# An antibody Fv against a DUF982 protein

The target was a DUF982 domain-containing protein from Rhizobiaceae. The antibody's site lay along a strand and the loop leading into it, with a helix and a stretch near the C-terminus nearby. All structures and binding outcomes here were computational predictions, and none was measured in an assay.

Target sequence: MAEIRKWARPISFVSPLTGDYRTIESASDAIAVLRGAGWPVQAGKQLREARKICVEVIDGKRPPAEARRAFIAAAVEAHVFVKEK

Starting Fv: VH: QVQLVQSGAEVKKPGASVKVSCKASGYTFTDYIMHWVRQAPGQGLEWMGRINPENGDTKYAPRLQDRVTMTRDTSTSTVYMELSSLRSEDTAVYYCARSFNGIFPYWGQGTTVTVSS VL: DVVMTQSPLSLPVTLGQPASISCKSSQSLLYSDGKNYLNWFQQRPGQSPRRLIYWASKRASGVPDRFSGSGSGTDFTLKISRVEAEDVGVYYCMQTNQIPLTFGQGTRLEIK

Predicted complex (target, then binder):
């Protein structure tokens, strides 16, 4: 059972498409969102770093919390509001 | 327990404006998105727009964006919807509804607005 | 705009029999997070909408297990395994994947 480990604390970001929150809880969720058409930018240092870190977490090379922090940095770069609940 | 309590029924003439309120309780007001949805007599549901109470950001349905304004007062946990230049086709029940993650678990009781000459 | 098409619009059902309502969207409701942003609501006469199903297939708390939702992408179905008298009302699907948020036309369920 090679499952992607969920973060202890999910994060929610405001979708630019609807203005409603979307919740993610793993590096797998995060990479899918960062590569998806709904992400507001397709370039940026934090975006590239977050995609790289998410892949490395999925590959077991980094702890899950690093993907969580990297997603937040990419969201800040993209001016996407994040709520940690 | 979560409650959304709306202001009372309104009767308006064409060309007037109406402002409907929705008071929230039982949860942290600024953590959730508030929407307005209306339903004309015997008709289906129409989304009008939404406001994020955290910062006051709004998005409106394109057909209504010229005439609708949504505001909030965080000190009273209340959202307002104002519709201007009223027409007879604006006769409807107006609902507030709370969302998070695209899920709508709570709806207000509805406010009937009648537009007649 | 995402157009939501429900069928049938009128659904007379015998008590105890199953009912099925189709909802089709003009665009995929599957977001990159793996969720389908499709809701089902029940509206009884004179009442506000009541949520039944969210994310296409998740039953809301307090909703009887005879209600189920299925589908992905553009084709969605609400099923009632055995219709009871209290199920009379209008059923709406709603997409929450993109603005403007849009509803199906509604399906009126009646006991025949």
């Amino acid at each position: 059972m090679a499952e992607i480990r969920k973060w202890a604390r999910p994060i929610s970001f405001v979708s630019p498409l609807t203005g409603d929150y979307r919740t993610i809880e793993s590096a797998s969720d995060a990479i899918a969102v960062l590569r998806g058409a709904g992400w507001p930018v397709q370039a940026g240092k934090q975006l590239r770093e977050a995609r790289k870190i998410c892949v490395e977490v999925i590959d077991g090379k980094r702890p899950p919390a690093e993907a969580r922090r990297a997603f937040i940095a990419a969201a800040v770069e993209a001016h996407v509001f994040v709520k940690e609940k | 327990q979560v409650q959304l309590v709306q202001s009372g029924a309104e009767v308006k003439k064409p060309g007037a404006s109406v402002k409907v309120s929705c008071k929230a309780s039982g949860y942290t007001f600024t953590d959730y998105i508030m929407h307005w949805v209306r339903q004309a007599p015997g008709q289906g549901l129409e989304w009008m727009g939404r406001i994020n109470p955290e910062n006051g950001d709004t998005k409106y349905a394109p057909r209504l964006q010229d005439r609708v304004t949504m505001t909030r007062d965080t000190s009273t946990s209340t959202v307002y919807m104002e519709l201007s230049s009223l027409r007879s086709e604006d006769t409807a029940v107006y609902y507030c509804a709370r969302s998070f993650n695209g899920i709508f678990p709570y709806w207000g009781q509805g406010t009937t607005v009648t537009v007649s000459s | 705009d995402v157009v939501m098409t429900q069928s049938p619009l009128s659904l007379p059902v015998t008590l105890g029999q199953p009912a099925s309502i189709s909802c089709k969207s003009s665009q995929s409701l599957l977001y990159s997070d793996g969720k389908n942003y499709l809701n089902w609501f029940q509206q009884r006469p004179g009442q506000s909408p009541r949520r039944l199903i969210y994310w296409a297939s998740k039953r809301a708390s307090g909703v009887p297990d005879r209600f189920s939702g299925s589908g992905s992408g553009t084709d969605f179905t609400l099923k009632i395994s055995r219709v009871e008298a209290e199920d009379v009302g209008v059923y709406y699907c709603m997409q929450t994947n993109q603005i403007p948020l849009t509803f199906g036309q509604g399906t009126r369920l009646e006991i025949k």

Numbering ran sequentially along each chain, without an antibody scheme. Antibody residues are marked heavy or light, and all others belong to the target. Each variant was compared with its parent, the best design at that point.

## Heavy CDR-H3 and CDR-H1

Heavy N101I replaced a CDR-H3 asparagine that lay against Arg22 and hydrogen-bonded to the backbone and side chain of Thr23, while its own backbone bonded to Asp20 and Tyr21. Checked in silico, it looked like a downgrade and was dropped. Isoleucine kept the bond to Asp20 and rested on Tyr21, but lost the backbone pairing with Tyr21 and the bonds to Thr23. A hydrocarbon side chain probably could not satisfy this polar stretch of strand.

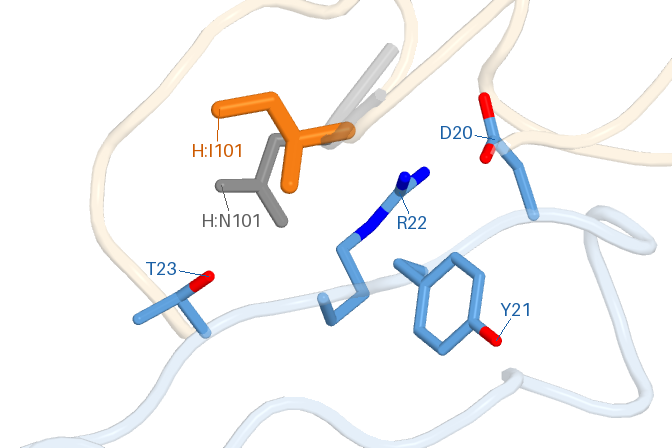
Heavy N101I beside Asp20, Tyr21, Arg22 and Thr23, with the old side chain gray, the new one orange and target residues blue. Throughout, dashed lines are the polar contacts of just the one model drawn; a bond that most other predictions lack is treated as absent in the text.

Heavy D31S removed a CDR-H1 carboxylate that formed salt bridges with Lys83 and Lys85. The prediction flagged it as a possible no-op for affinity, and the parent stayed. Serine only grazed Tyr21 and Lys83, which suggested that the bridges contributed little, as is common for charge pairs exposed to water.

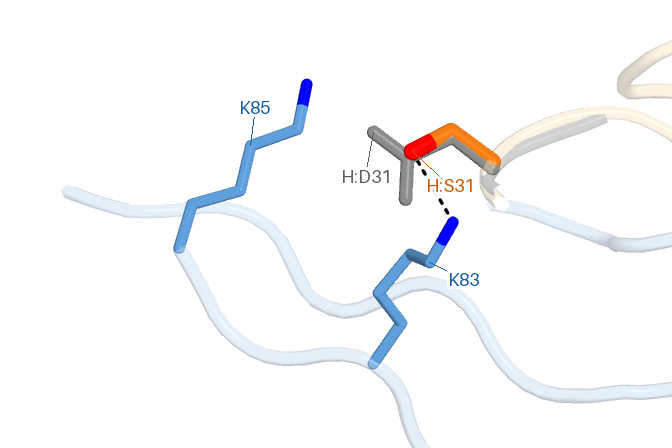
Heavy D31S near Lys83 and Lys85.

## Light CDR-L3 at Thr18

Light I99L exchanged a CDR-L3 isoleucine resting on Thr18 for its isomer. It read as an upgrade to predicted binding and became the parent. Leucine rested on the same threonine, so the contacts did not explain the gain. Moving the branch point away from the backbone may have eased the fit.

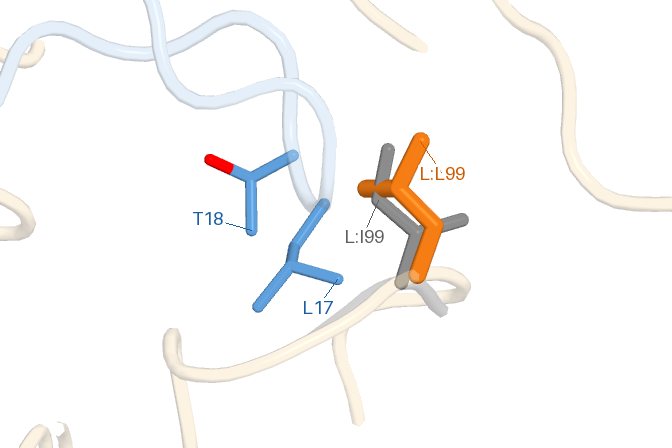
Light I99L beside Leu17 and Thr18.

## Heavy CDR-H3 at Thr23

Heavy N101K put a long, positive side chain in place of the asparagine, which in this parent still paired with the Tyr21 backbone and bonded to Thr23. The variant was predicted to lose affinity and was set aside. Lysine kept the pairing and added a backbone bond to Asp20, but merely leaned on Thr23, while heavy Arg50 stopped packing against Gly19. Packing seemed a poor substitute for hydrogen bonds at Thr23.

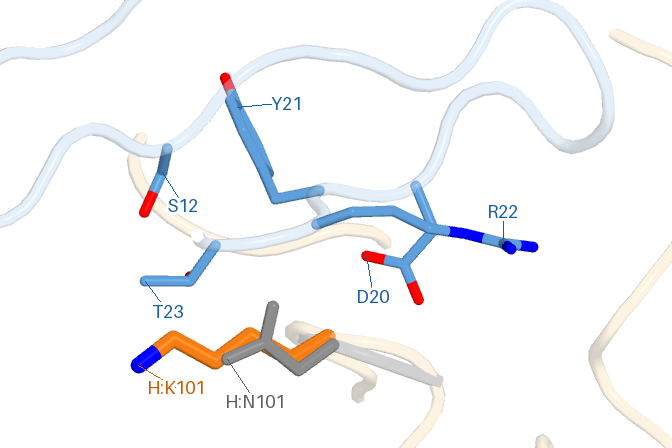
Heavy N101K with Ser12 and the strand from Asp20 to Thr23.

Heavy N101D turned the same Thr23-bonding amide into a carboxylate. Bearing this substitution, the Fv bound with about the same modelled strength, and asparagine stayed. Aspartate preserved the bonds to Tyr21 and Thr23, and the light Thr96 backbone picked up Arg22. Shape and hydrogen bonding appeared to matter more here than neutrality.

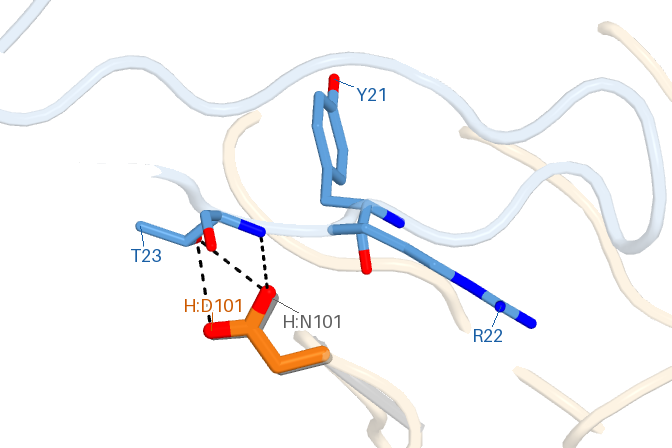
Heavy N101D beside Tyr21, Arg22 and Thr23.

Heavy N101S shortened the side chain facing Thr23 while keeping it polar. In silico it looked like a downgrade, and it was not kept. Serine bonded to the Thr23 side chain and, through its backbone, to Asp20 and Tyr21, but missed the Thr23 backbone. Isoleucine and lysine had also lost that bond, whereas aspartate had held it, making it the likely requirement.

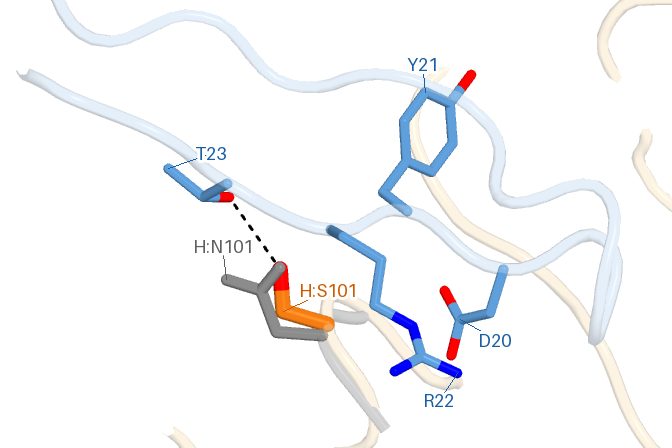
Heavy N101S along the strand from Asp20 to Thr23.

## Heavy CDR-H2 at Phe81 and Gly19

Heavy E54F replaced a CDR-H2 glutamate that lay on Phe81 and formed a salt bridge with Lys83. The prediction flagged a possible affinity gain, and the substitution was carried forward. Phenylalanine stayed on Phe81 without the bridge. Elsewhere, heavy Arg50 moved its hydrogen bond from the Thr18 backbone to that of Gly19, light Gln98 replaced light Tyr31 against Leu17, and light Thr96 took over from light Asn97 in making a backbone bond to Arg22. A ring may have suited Phe81, but with so much shifting, the gain could not be pinned on that contact.

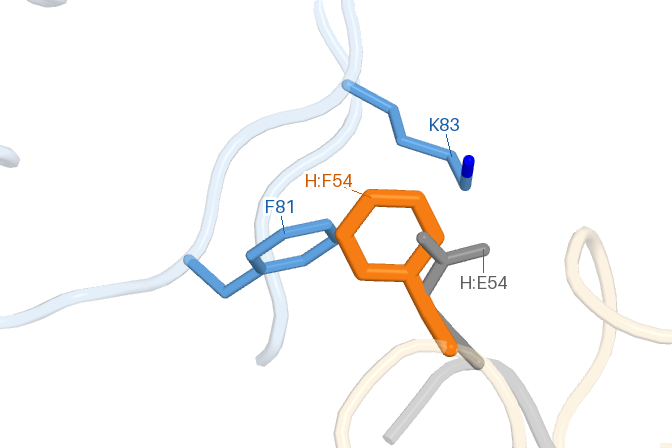
Heavy E54F beside Phe81 and Lys83.

Heavy R50N shortened the CDR-H2 arginine that now lay against Gly19 and bonded to its backbone. It amounted to a neutral substitution for computed binding, and arginine stayed. Asparagine bonded to the Thr18 backbone, heavy Lys59 settled on Gly19, and heavy Asn101 reached the Arg22 backbone. Light Gln98 and light Leu99 left Leu17 and Gly19, respectively. These gains and losses plausibly cancelled.

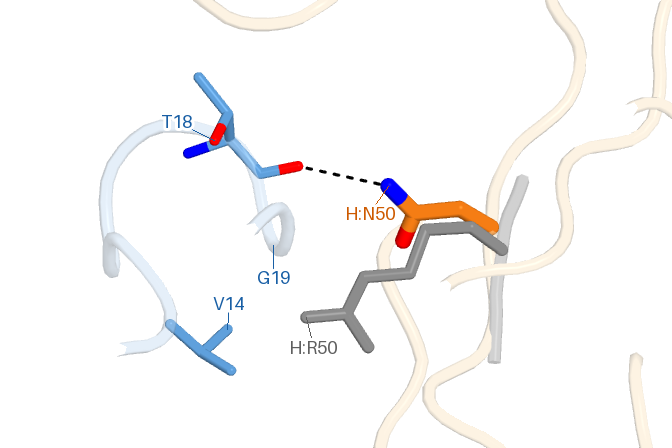
Heavy R50N near Val14, Thr18 and Gly19.

## The CDR3 loops from Leu17 to Thr23

Light N97F enlarged a CDR-L3 asparagine that by then only brushed Leu17, Thr18 and Arg22. The variant was expected to keep roughly the parent's affinity and was not adopted. The ring packed against Leu17, heavy Asn52 bonded to Tyr21, and light Ser32 bonded to the Ala32 backbone, while light Thr96 released Arg22. The position apparently had room for a ring but little need of one.

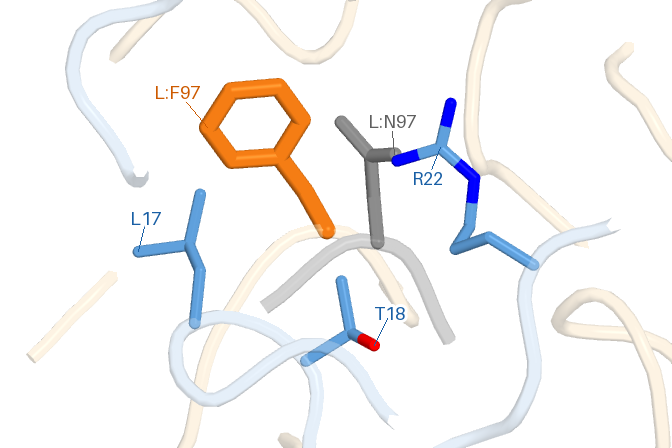
Light N97F near Leu17, Thr18 and Arg22.

Heavy F100K replaced a CDR-H3 phenylalanine lying against Tyr21. With this substitution, the Fv was predicted to bind more strongly, and it became the parent. Lysine still lay against Tyr21, presumably through its methylene groups. Heavy Asn52 gained packing and a hydrogen bond with Tyr21, and the heavy Asn101 backbone regained Asp20, while light Thr96 lost Arg22 and light Leu99 lost Gly19. A flexible side chain may have let the heavy loops settle better, though the heavy Asn52 bond had also appeared in light N97F without benefit.

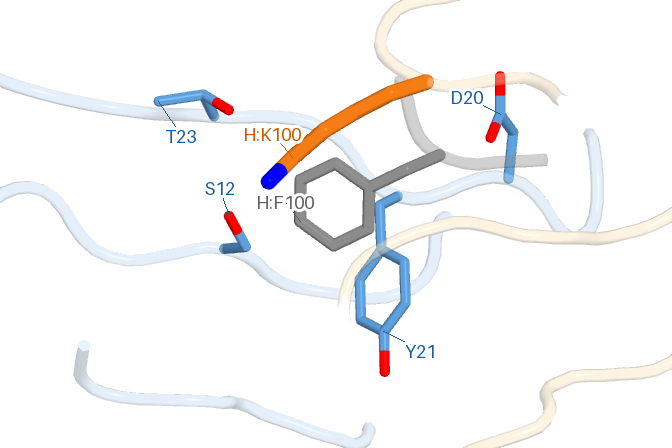
Heavy F100K among Ser12, Asp20, Tyr21 and Thr23.

Light L99P replaced the leucine that rested on Thr18 and paired backbone to backbone with Leu17. The computed check showed a downgrade, so leucine stayed. Proline made only glancing contact with either residue, and heavy Arg50 came off Gly19. New bonds from the heavy Thr30 backbone to Tyr21 and from heavy Lys100 to Ser12 did not compensate. Proline lacks an amide hydrogen and restricts the backbone, either of which could have broken the Leu17 pairing.

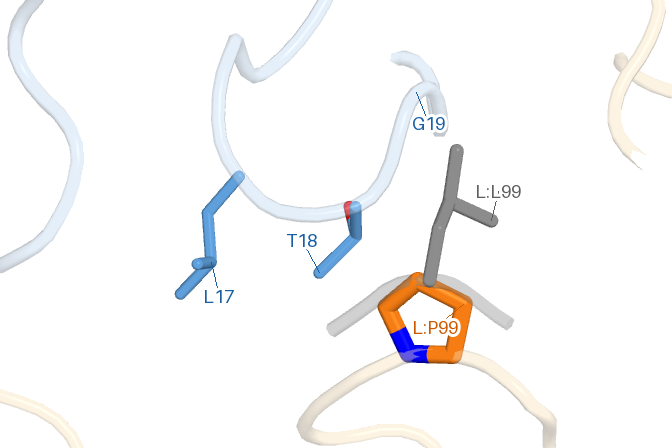
Light L99P beside Leu17, Thr18 and Gly19.

Heavy N101D came up again, now next to heavy Lys100, with the asparagine bonded to Asp20, Tyr21 and Thr23. It was flagged as a possible no-op for predicted affinity, and the parent stayed. Aspartate reproduced all of those bonds, including that to the Thr23 backbone, which probably explained the tolerance.

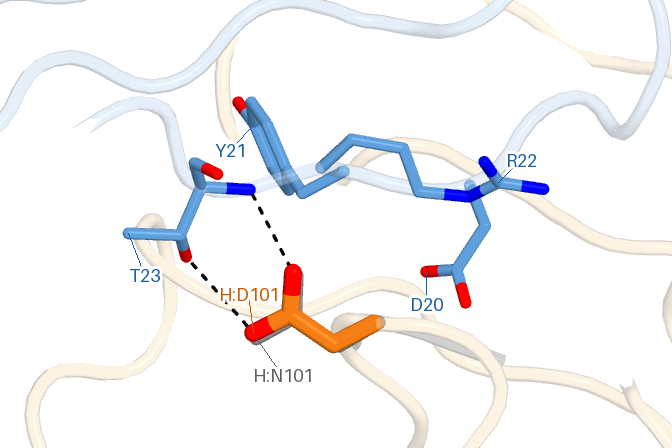
Heavy N101D with Asp20, Tyr21, Arg22 and Thr23.

## The heavy chain around Asp20, Tyr21 and Phe81

Heavy N52Y put a large phenolic side chain in place of the CDR-H2 asparagine that packed against Tyr21 and hydrogen-bonded to it. It was a large downgrade to predicted binding and was rejected. The complex could not be placed reliably, so no new contacts could be read. Crowding near Tyr21 was one possible cause.

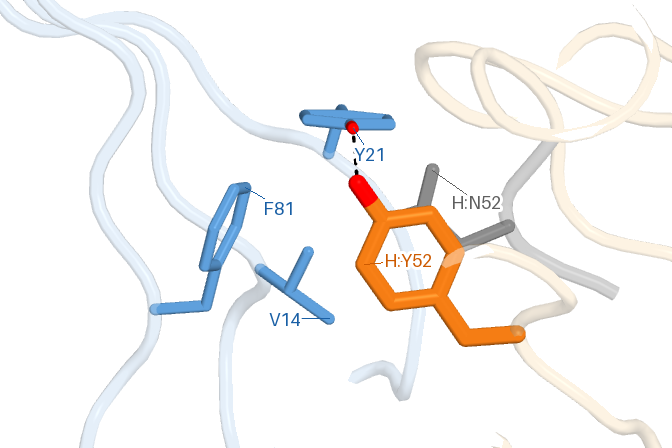
Heavy N52Y near Val14, Tyr21 and Phe81.

Heavy N52F gave that same partner of Tyr21 a ring without the hydroxyl. The variant was predicted to lose a great deal of affinity and was discarded. Phenylalanine packed among Val14, Tyr21 and Phe81, but the hydrogen bond to Tyr21 was gone, and heavy Asn101 lost its bond to the Thr23 side chain. Together, the aromatic variants suggested that added hydrophobic contact could not replace a compact polar group here.

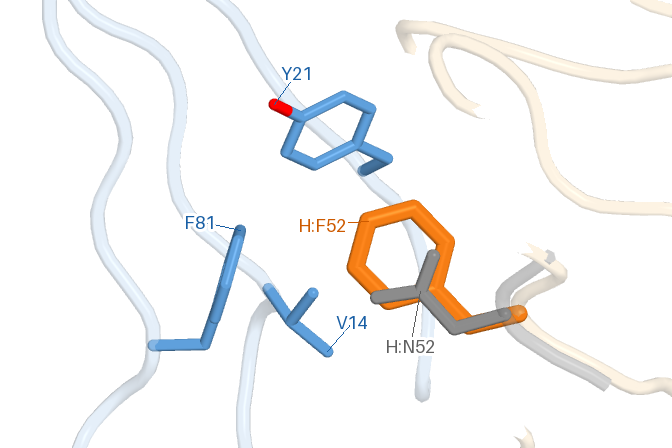
Heavy N52F among Val14, Tyr21 and Phe81.

Heavy S99F replaced the CDR-H3 serine that hydrogen-bonded to Asp20. Bearing this substitution, the Fv bound far less strongly in the prediction, and serine stayed. No trustworthy pose emerged. The ring removed a hydroxyl partner for the carboxylate and probably did not fit the space.

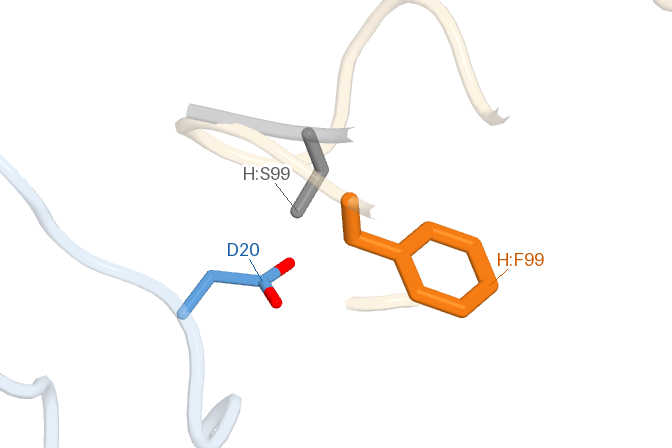
Heavy S99F beside Asp20.

Heavy F54D restored an acid where phenylalanine now lay against Phe81 and Lys83. It counted as neutral for modelled binding, and phenylalanine stayed. Aspartate touched the same residues and formed a salt bridge with Lys83, to which heavy Thr30 also gained a hydrogen bond. These polar contacts may have offset the lost ring, so an aromatic residue did not seem essential in this parent.

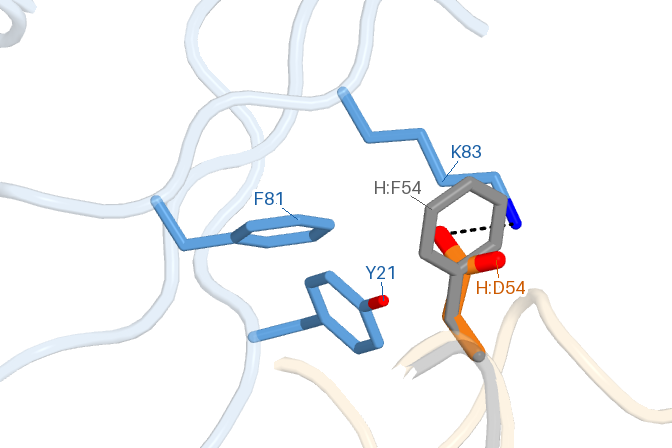
Heavy F54D near Tyr21, Phe81 and Lys83.

## The whole interface

The best design carried light I99L, heavy E54F and heavy F100K. Its predicted binding was far better than that of the starting Fv, and its interface was modelled with confidence.

Final Fv: VH: QVQLVQSGAEVKKPGASVKVSCKASGYTFTDYIMHWVRQAPGQGLEWMGRINPFNGDTKYAPRLQDRVTMTRDTSTSTVYMELSSLRSEDTAVYYCARSKNGIFPYWGQGTTVTVSS VL: DVVMTQSPLSLPVTLGQPASISCKSSQSLLYSDGKNYLNWFQQRPGQSPRRLIYWASKRASGVPDRFSGSGSGTDFTLKISRVEAEDVGVYYCMQTNQLPLTFGQGTRLEIK

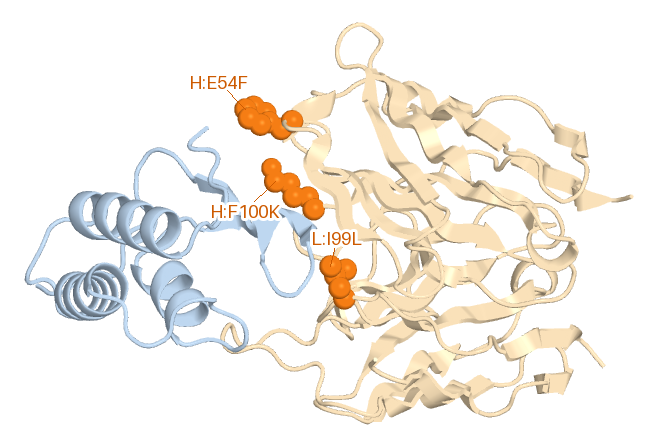
The final complex, with the target pale blue, the Fv pale orange and side chains that differ from the start as orange spheres.

The predictions favored compact polar side chains along the target strand: heavy Ser99 at Asp20, heavy Asn52 at Tyr21, and asparagine or aspartate at heavy 101 to reach the Thr23 backbone. Beside these, they preferred lysine to phenylalanine at heavy 100, and leucine at light 99, resting on Thr18 with its backbone paired to Leu17. Light Tyr31, light Asp33 and light Tyr37 surrounded Arg22, although no variant tested them.

Other positions were more permissive. At heavy 54, phenylalanine beat glutamate, and aspartate later matched phenylalanine. Heavy 31, heavy 50 and light 97 each tolerated the substitution tried. The predictions disfavored aromatic rings at heavy 52 and heavy 99, proline at light 99, and side chains at heavy 101 that gave up the bond to the Thr23 backbone.